The binder covered a patch of strands and loops on a bacterial VOC domain-containing protein, where aromatic and other nonpolar side chains lay among charged ones. It was a nanobody, numbered here sequentially along its chain.

Target: MTAKHAGQLLWTDLTVKNAEEVRAFYEAVIGWISQPVEMETRTDYMMVAAGERPTAPEGMDKIAAGICNAVAEIADLPPQWLNYWGVDDLDASRAACEAHGGRLLTGIKTHGNSRYCAIADPAGAVCGLFEQND

Starting binder: QVQLQESGGGLVQAGGSLRLSCAASGTISSDSIMGWYRQAPGKQREWVAGISSGGTAYYADFVKGRFTISRDNAKNTVFLQMNSLKPEDTAVYYCNRFGYRFGQTDGPWGKGTQVTVSS

Here is the predicted structure of the unmutated complex.
Amino acid sequence: MTAKHAGQLLWTDLTVKNAEEVRAFYEAVIGWISQPVEMETRTDYMMVAAGERPTAPEGMDKIAAGICNAVAEIADLPPQWLNYWGVDDLDASRAACEAHGGRLLTGIKTHGNSRYCAIADPAGAVCGLFEQND
Amino acid sequence: QVQLQESGGGLVQAGGSLRLSCAASGTISSDSIMGWYRQAPGKQREWVAGISSGGTAYYADFVKGRFTISRDNAKNTVFLQMNSLKPEDTAVYYCNRFGYRFGQTDGPWGKGTQVTVSS
Repeated sequence: MTAKHAGQLLWTDLTVKNAEEVRAFYEAVIGWISQPVEMETRTDYMMVAAGERPTAPEGMDKIAAGICNAVAEIADLPPQWLNYWGVDDLDASRAACEAHGGRLLTGIKTHGNSRYCAIADPAGAVCGLFEQND
Repeated sequence: QVQLQESGGGLVQAGGSLRLSCAASGTISSDSIMGWYRQAPGKQREWVAGISSGGTAYYADFVKGRFTISRDNAKNTVFLQMNSLKPEDTAVYYCNRFGYRFGQTDGPWGKGTQVTVSS
């Protein structure tokens, strides 16, 4: 097991009920282009700068952000951009969050073999934590 | 814990065809893109094709028009139909999950399946 992602910004996304409309909003405001990701029950969007077109995981550093339809994992939070930061041990980070004046905003969620959650810092700013597990 | 097993490789003459299979044991998240990758000796592993759970297919530029990715959700299996094979397609082919959220392949790589294209 490596710590290659610990401390790094891994992902930024926005989860909203009206992702198609919001995707169009950010295309107009920022100049992003979108690539739809069609799921069995919803469509999410990968947003990229004009002139970039990610086609593979190796090109995923070109994705500026995700715009996702509301899903049960984080649907209870208000709409907001979340930055997800890598951590080595999600349980340890959650304990440290509470010990240092933060709040746990969600339980532990799964993504494949990996785990994540949302927290608030002592100033009330919200971010995500992501523990990559192979 | 999902385990992925590649099969269908072999030796084929240039211009020939092969069909690769990727069987999954376990639940594949509906949020995952399943992908095919390849690695030739001395080269970096490169992405070949991907398919979302809803069936949207993505291809690297070098394989456009020659390969077709598909999936059978009932069998938990992803396929790569490879036509018009060229010697430069010679590589070990791997499948893996790619959670588009978080931008990362999930889990360890399998043993892969060898594709060898003779001139």

All structures and binding outcomes here were computer predictions, not measurements. Each mutant was made from the best design so far and compared with it.

## Mutant 1: D31→S, Y58→R

The binder's D31, in CDR1, formed a salt bridge with target R42, and Y58, in CDR2, hydrogen-bonded to the backbone of target P36. With both edits, predicted affinity fell. No reliable pose emerged, but losing the charge pair or the aromatic ring could have been responsible.

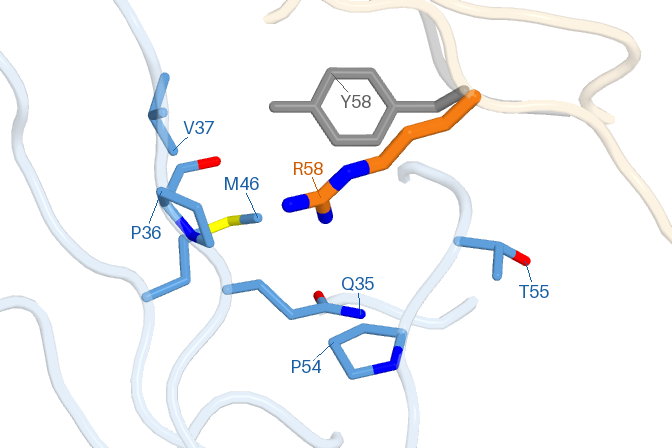
Y58→R laid onto the earlier pose near target Q35, P36 and M46, with the old side chain gray, the new one orange and target residues blue. In every panel, a dashed line is a polar contact in that particular model; the discussion ignores those that don't recur across predictions.

## Mutant 2: F98→Y, R101→E

In CDR3, F98 rested against target P57 and M60, while R101 paired with D13, touched C68 and hydrogen-bonded to Y84. The edits compromised predicted affinity and left the pose uncertain. Reversing a charge beside acidic D13 was the likelier cause.

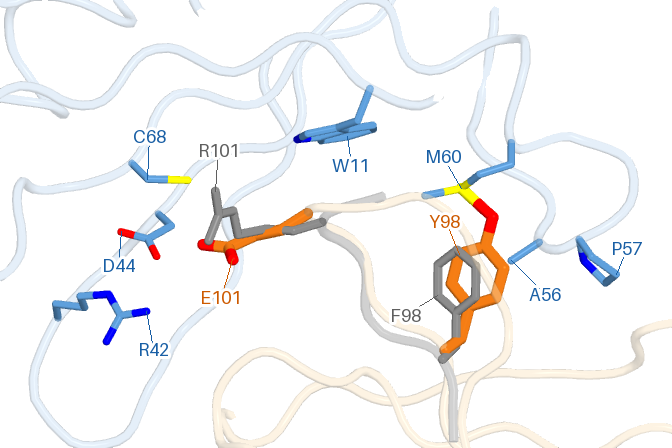
R101→E and F98→Y near target W11, D44, P57 and M60.

## Mutant 3: Y100→K, T105→Y

Binder Y100 lay against target W11, V37, M39, D44 and M46 and hydrogen-bonded to D44; T105 had no lasting contact. This mutant showed a loss in computed affinity, with no dependable pose. A flexible lysine probably could not replace a broad ring in that largely nonpolar pocket.

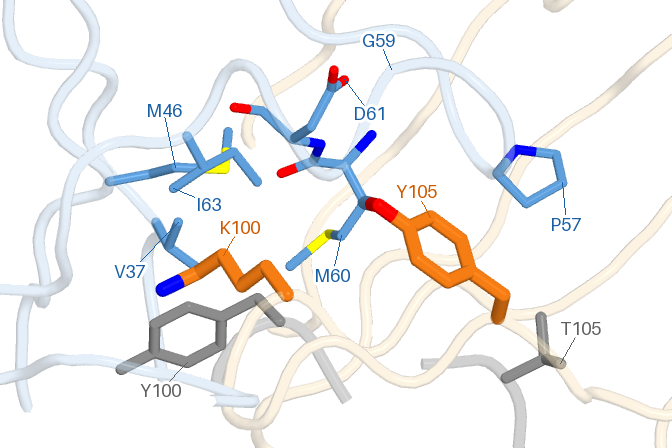
Y100→K and T105→Y near target V37, M46 and M60.

## Mutant 4: R97→K, Y100→R

Binder R97 only grazed target G112 and N113, whereas Y100 occupied the pocket. The binder ended up binding worse in the prediction and could not be placed confidently. Even with target D44 nearby, a positive charge seemed a poor substitute for the ring.

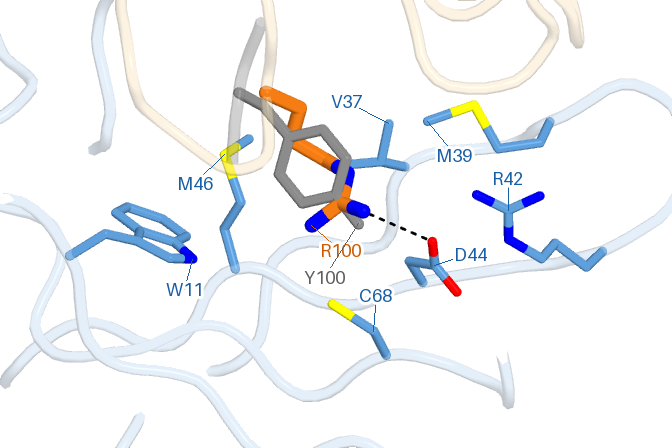
Y100→R near target W11, V37, D44 and M46.

## Mutant 5: S52→Y, Q104→H

Binder S52 hydrogen-bonded to the backbone of target E38, and Q104 touched and hydrogen-bonded to Q132. The complex was predicted to form about as readily, and the edits were not kept. Y52 leaned on target V37, while H104 hardly reached Q132. Binder Y58 gained a hydrogen bond to Q35 and R101 a contact with W11, perhaps offsetting the lost bonds.

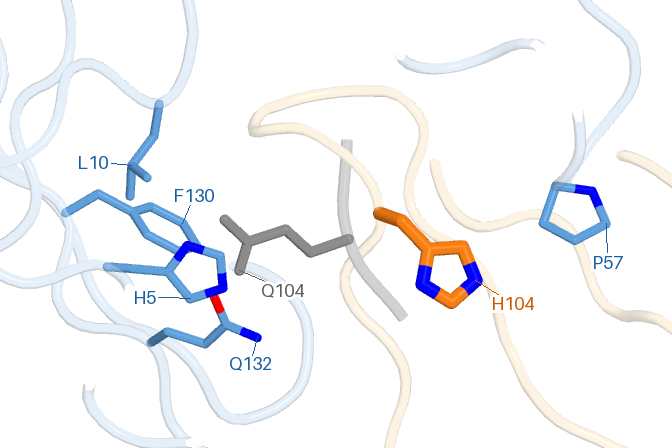
Q104→H near target F130 and Q132.

## Mutant 6: F98→Y, Y100→T

Binder F98 met target P57 and M60, and Y100 sat between W11 and M46. When both were changed, modelled affinity dropped and no trustworthy pose remained. Threonine was probably too short to span the pocket.

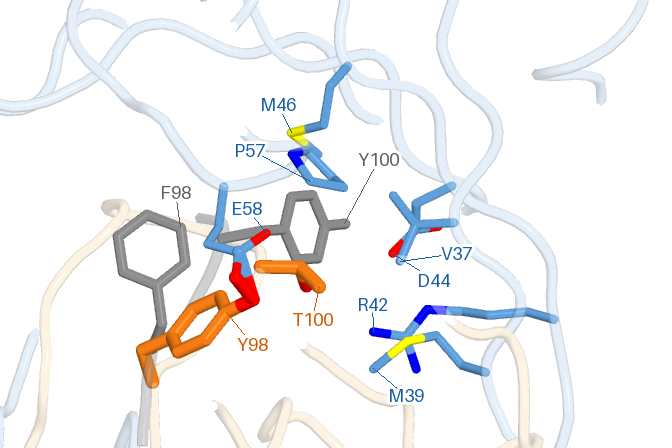
Y100→T and F98→Y near target V37, M46 and P57.

## Mutant 7: R97→G, D106→N

Binder R97 brushed target G112 and N113, and D106 brushed H111 and G112. The edits spared predicted affinity but were not carried forward. Neither new residue held a steady contact, and binder Y100 lost touch with W11. The two original charges apparently contributed little.

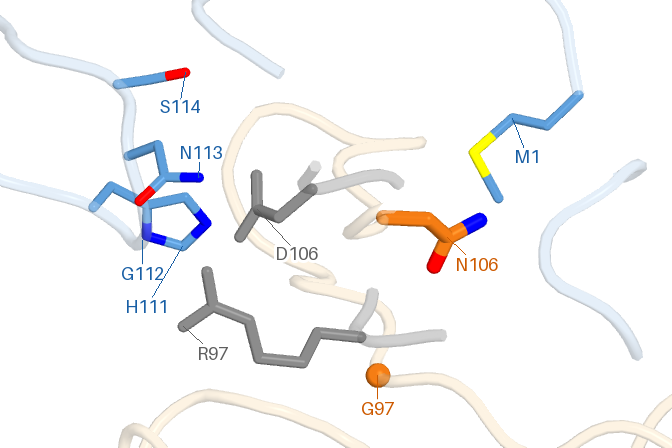
D106→N and R97→G near target H111, G112 and N113.

## Mutant 8: G103→E, P108→N

In CDR3, G103 made only glancing contact with target W11, as did P108 with D134. The result was a loss in predicted affinity, without a convincing pose. Such faint contacts did not explain it, though glycine and proline may have shaped the loop.

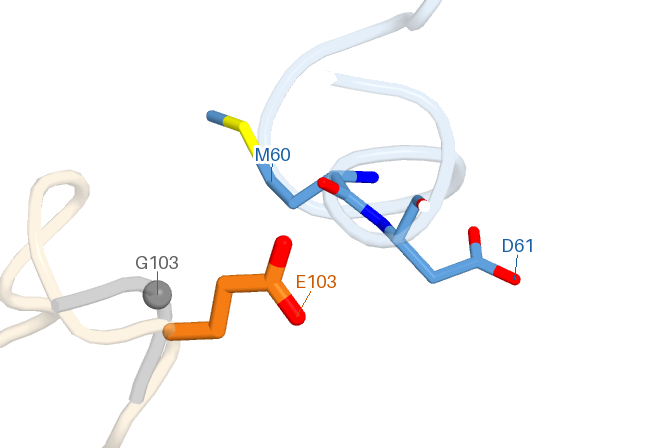
G103→E near target M60 and D61.

## Mutant 9: Y100→N, R101→L

Binder Y100 filled the pocket by target W11, and R101 made its salt bridge with D13. The mutant was expected to bind worse, and its placement was unresolved. Losing either the ring or the positive charge could have accounted for this.

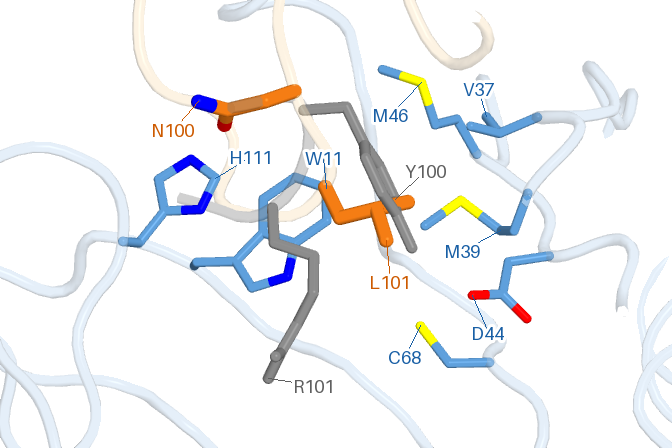
Y100→N and R101→L near target W11, D44, M46 and C68.

## Mutant 10: F98→L, D106→N

Binder F98 contacted target P57 and M60, while D106 skimmed H111 and G112. The modelled complex formed about as readily, so the starting binder remained the best design so far. L98 kept only P57, and N106 had no stable partner. Binder R101 met H111 but came near the like-charged R42, and hydrogen bonds to Y84 and Q132 disappeared. A smaller nonpolar residue seemed adequate beside the proline.

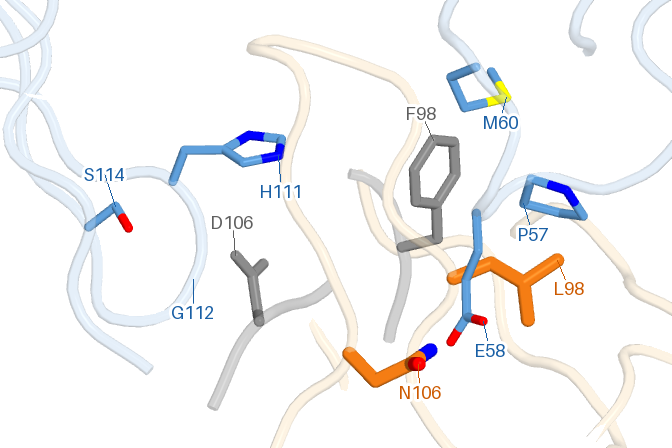
F98→L and D106→N near target P57, M60 and H111.

## Mutant 11: Y58→G, F102→W

Binder Y58 bonded to the target's P36 backbone, and F102 nestled among W11, Y84, H111, Y116 and F130. With these edits, computed affinity declined and no pose was credible. Tryptophan may have crowded that aromatic cluster, or glycine may have removed useful packing at 58.

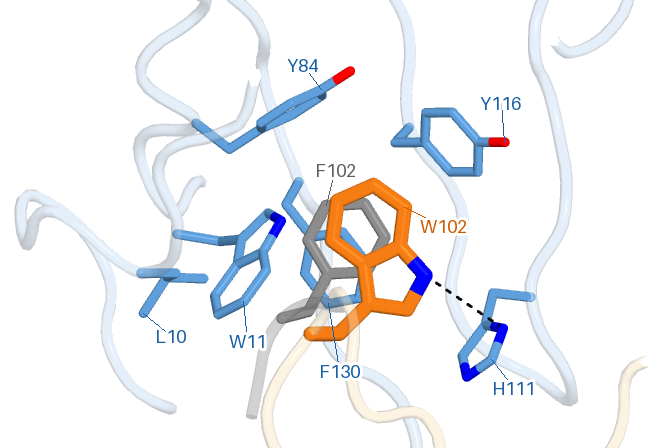
F102→W among target W11, Y84, H111, Y116 and F130.

## Mutant 12: Y58→F, Y100→W

Both binder tyrosines donated or accepted hydrogen bonds, Y58 with the target's P36 backbone and Y100 with D44 in the pocket. The edits greatly boosted predicted affinity, making this the best design so far.

F58 packed against target Q35 and M46. W100 retained W11, V37, D44 and M46, gave up M39, and reached Y45 and G66. Elsewhere, binder D61 gained a salt bridge with target R53, T56 shifted its hydrogen bond to the E38 backbone, and R101 lost its bond to Y84. The larger indole plausibly filled the pocket better, and neither hydroxyl appeared essential, but the two edits' contributions could not be separated.

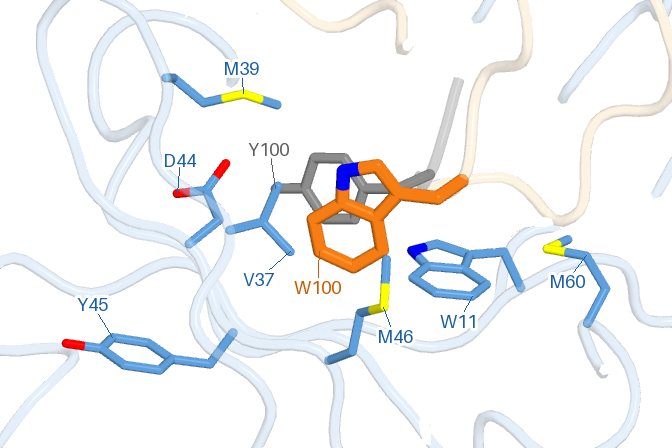
Y100→W among target W11, V37, D44, Y45 and M46.

## Mutant 13: D31→E, R101→Q

Binder D31 now only grazed target M39, R42 and H111. R101 lay against W11, bonded to it through the backbone, and paired with D13. This mutant showed a large loss in predicted affinity and had no reliable pose. Glutamine's inability to form a salt bridge was a likely reason, though the longer acid at 31 may have contributed.

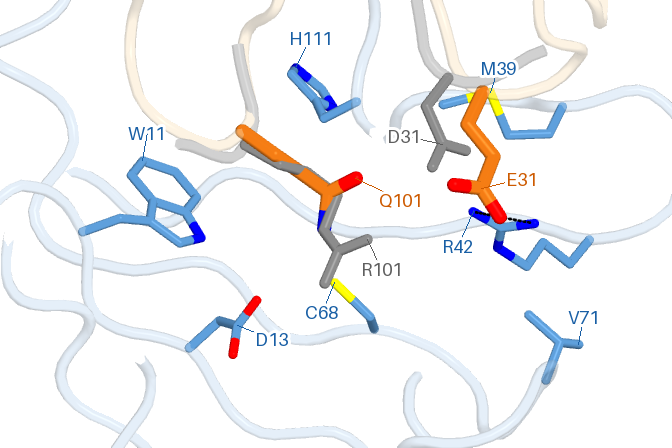
R101→Q and D31→E near target W11, D13 and R42.

## Mutant 14: Y59→S, R101→K

Binder Y59, in CDR2, scarcely met target T55, while R101 engaged W11 and D13. The binder was predicted to bind about as well as before, and neither edit was retained. S59 made no steady contact. K101 stayed against W11 but paired with D44 instead, close to the like-charged R42. Since glutamate, leucine and glutamine had all appeared in poorer mutants, positive charge seemed to be what mattered at 101.

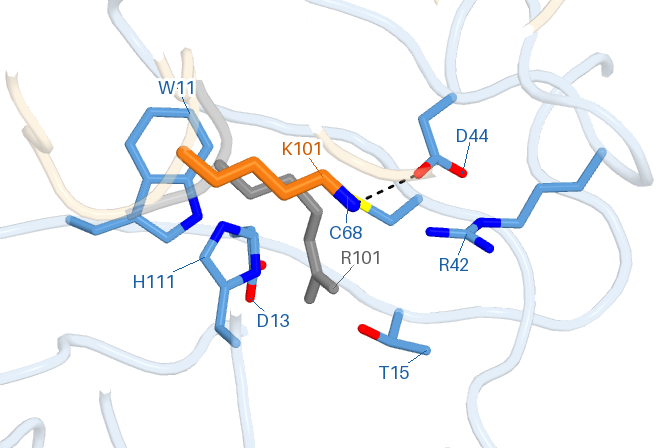
R101→K near target W11, D13, R42 and D44.

## Mutant 15: F98→Y, G99→Y

Binder F98 touched target A56, P57 and M60, and G99 only just reached H111. The complex was predicted to form more readily, and both edits were kept.

Y98 stayed on P57 and hydrogen-bonded to the T55 backbone, while Y99 covered H111 and G112. Binder F58 traded M46 for T55, and W100 added I63. The new hydroxyl and added ring may both have helped. F98→Y had also appeared in two poorer mutants, suggesting that their edits at 100 or 101 did the damage.

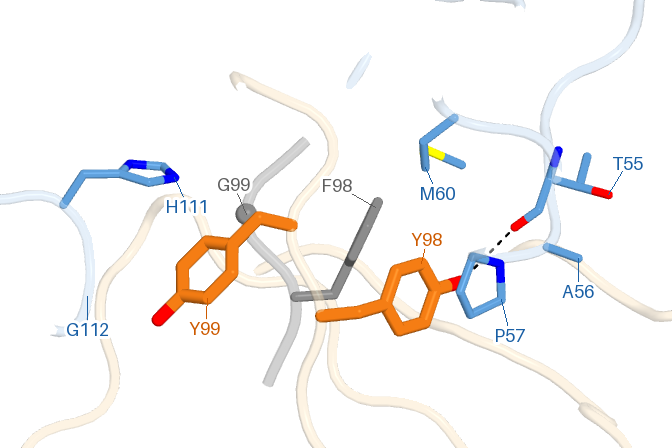
F98→Y and G99→Y near target T55, P57, H111 and G112.

## What this target wants

The best design overall carried Y58→F, F98→Y, G99→Y and Y100→W. It was predicted to bind far better than the starting binder, with moderate confidence in its interface.

Final binder: QVQLQESGGGLVQAGGSLRLSCAASGTISSDSIMGWYRQAPGKQREWVAGISSGGTAFYADFVKGRFTISRDNAKNTVFLQMNSLKPEDTAVYYCNRYYWRFGQTDGPWGKGTQVTVSS

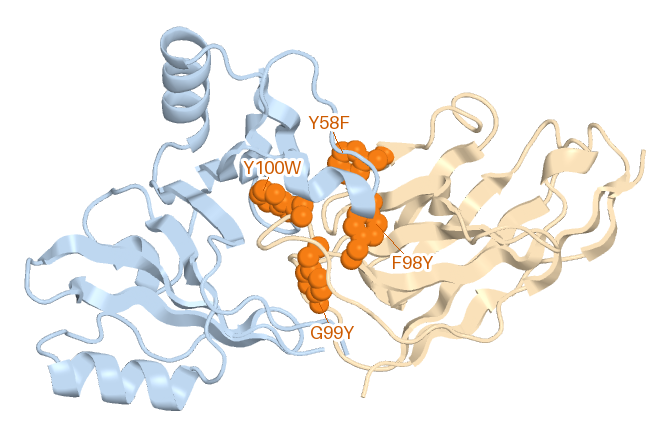
The final complex, with the target pale blue, the binder pale orange and side chains that differ from the start as orange spheres.

The predictions favored an aromatic-rich CDR3: tryptophan at 100 in the pocket lined by target W11, V37 and M46, phenylalanine at 102 against W11, Y84, H111 and F130, and tyrosines at 98 and 99 against P57 and H111. They also favored a positive residue at 101, within reach of target D13 or D44. Outside that loop, the best design used phenylalanine at 58 against Q35 and T55, aspartate at 31 opposite R42, and CDR2 hydrogen bonds to the backbone of E38 and E40.

Because edits came in pairs, the warnings were inferences. The predictions argued most consistently against small polar or positively charged residues at 100 and against removing the positive charge at 101. More tentatively, they disfavored losing the ring at 58, replacing D31, enlarging F102, or changing G103 and P108 together.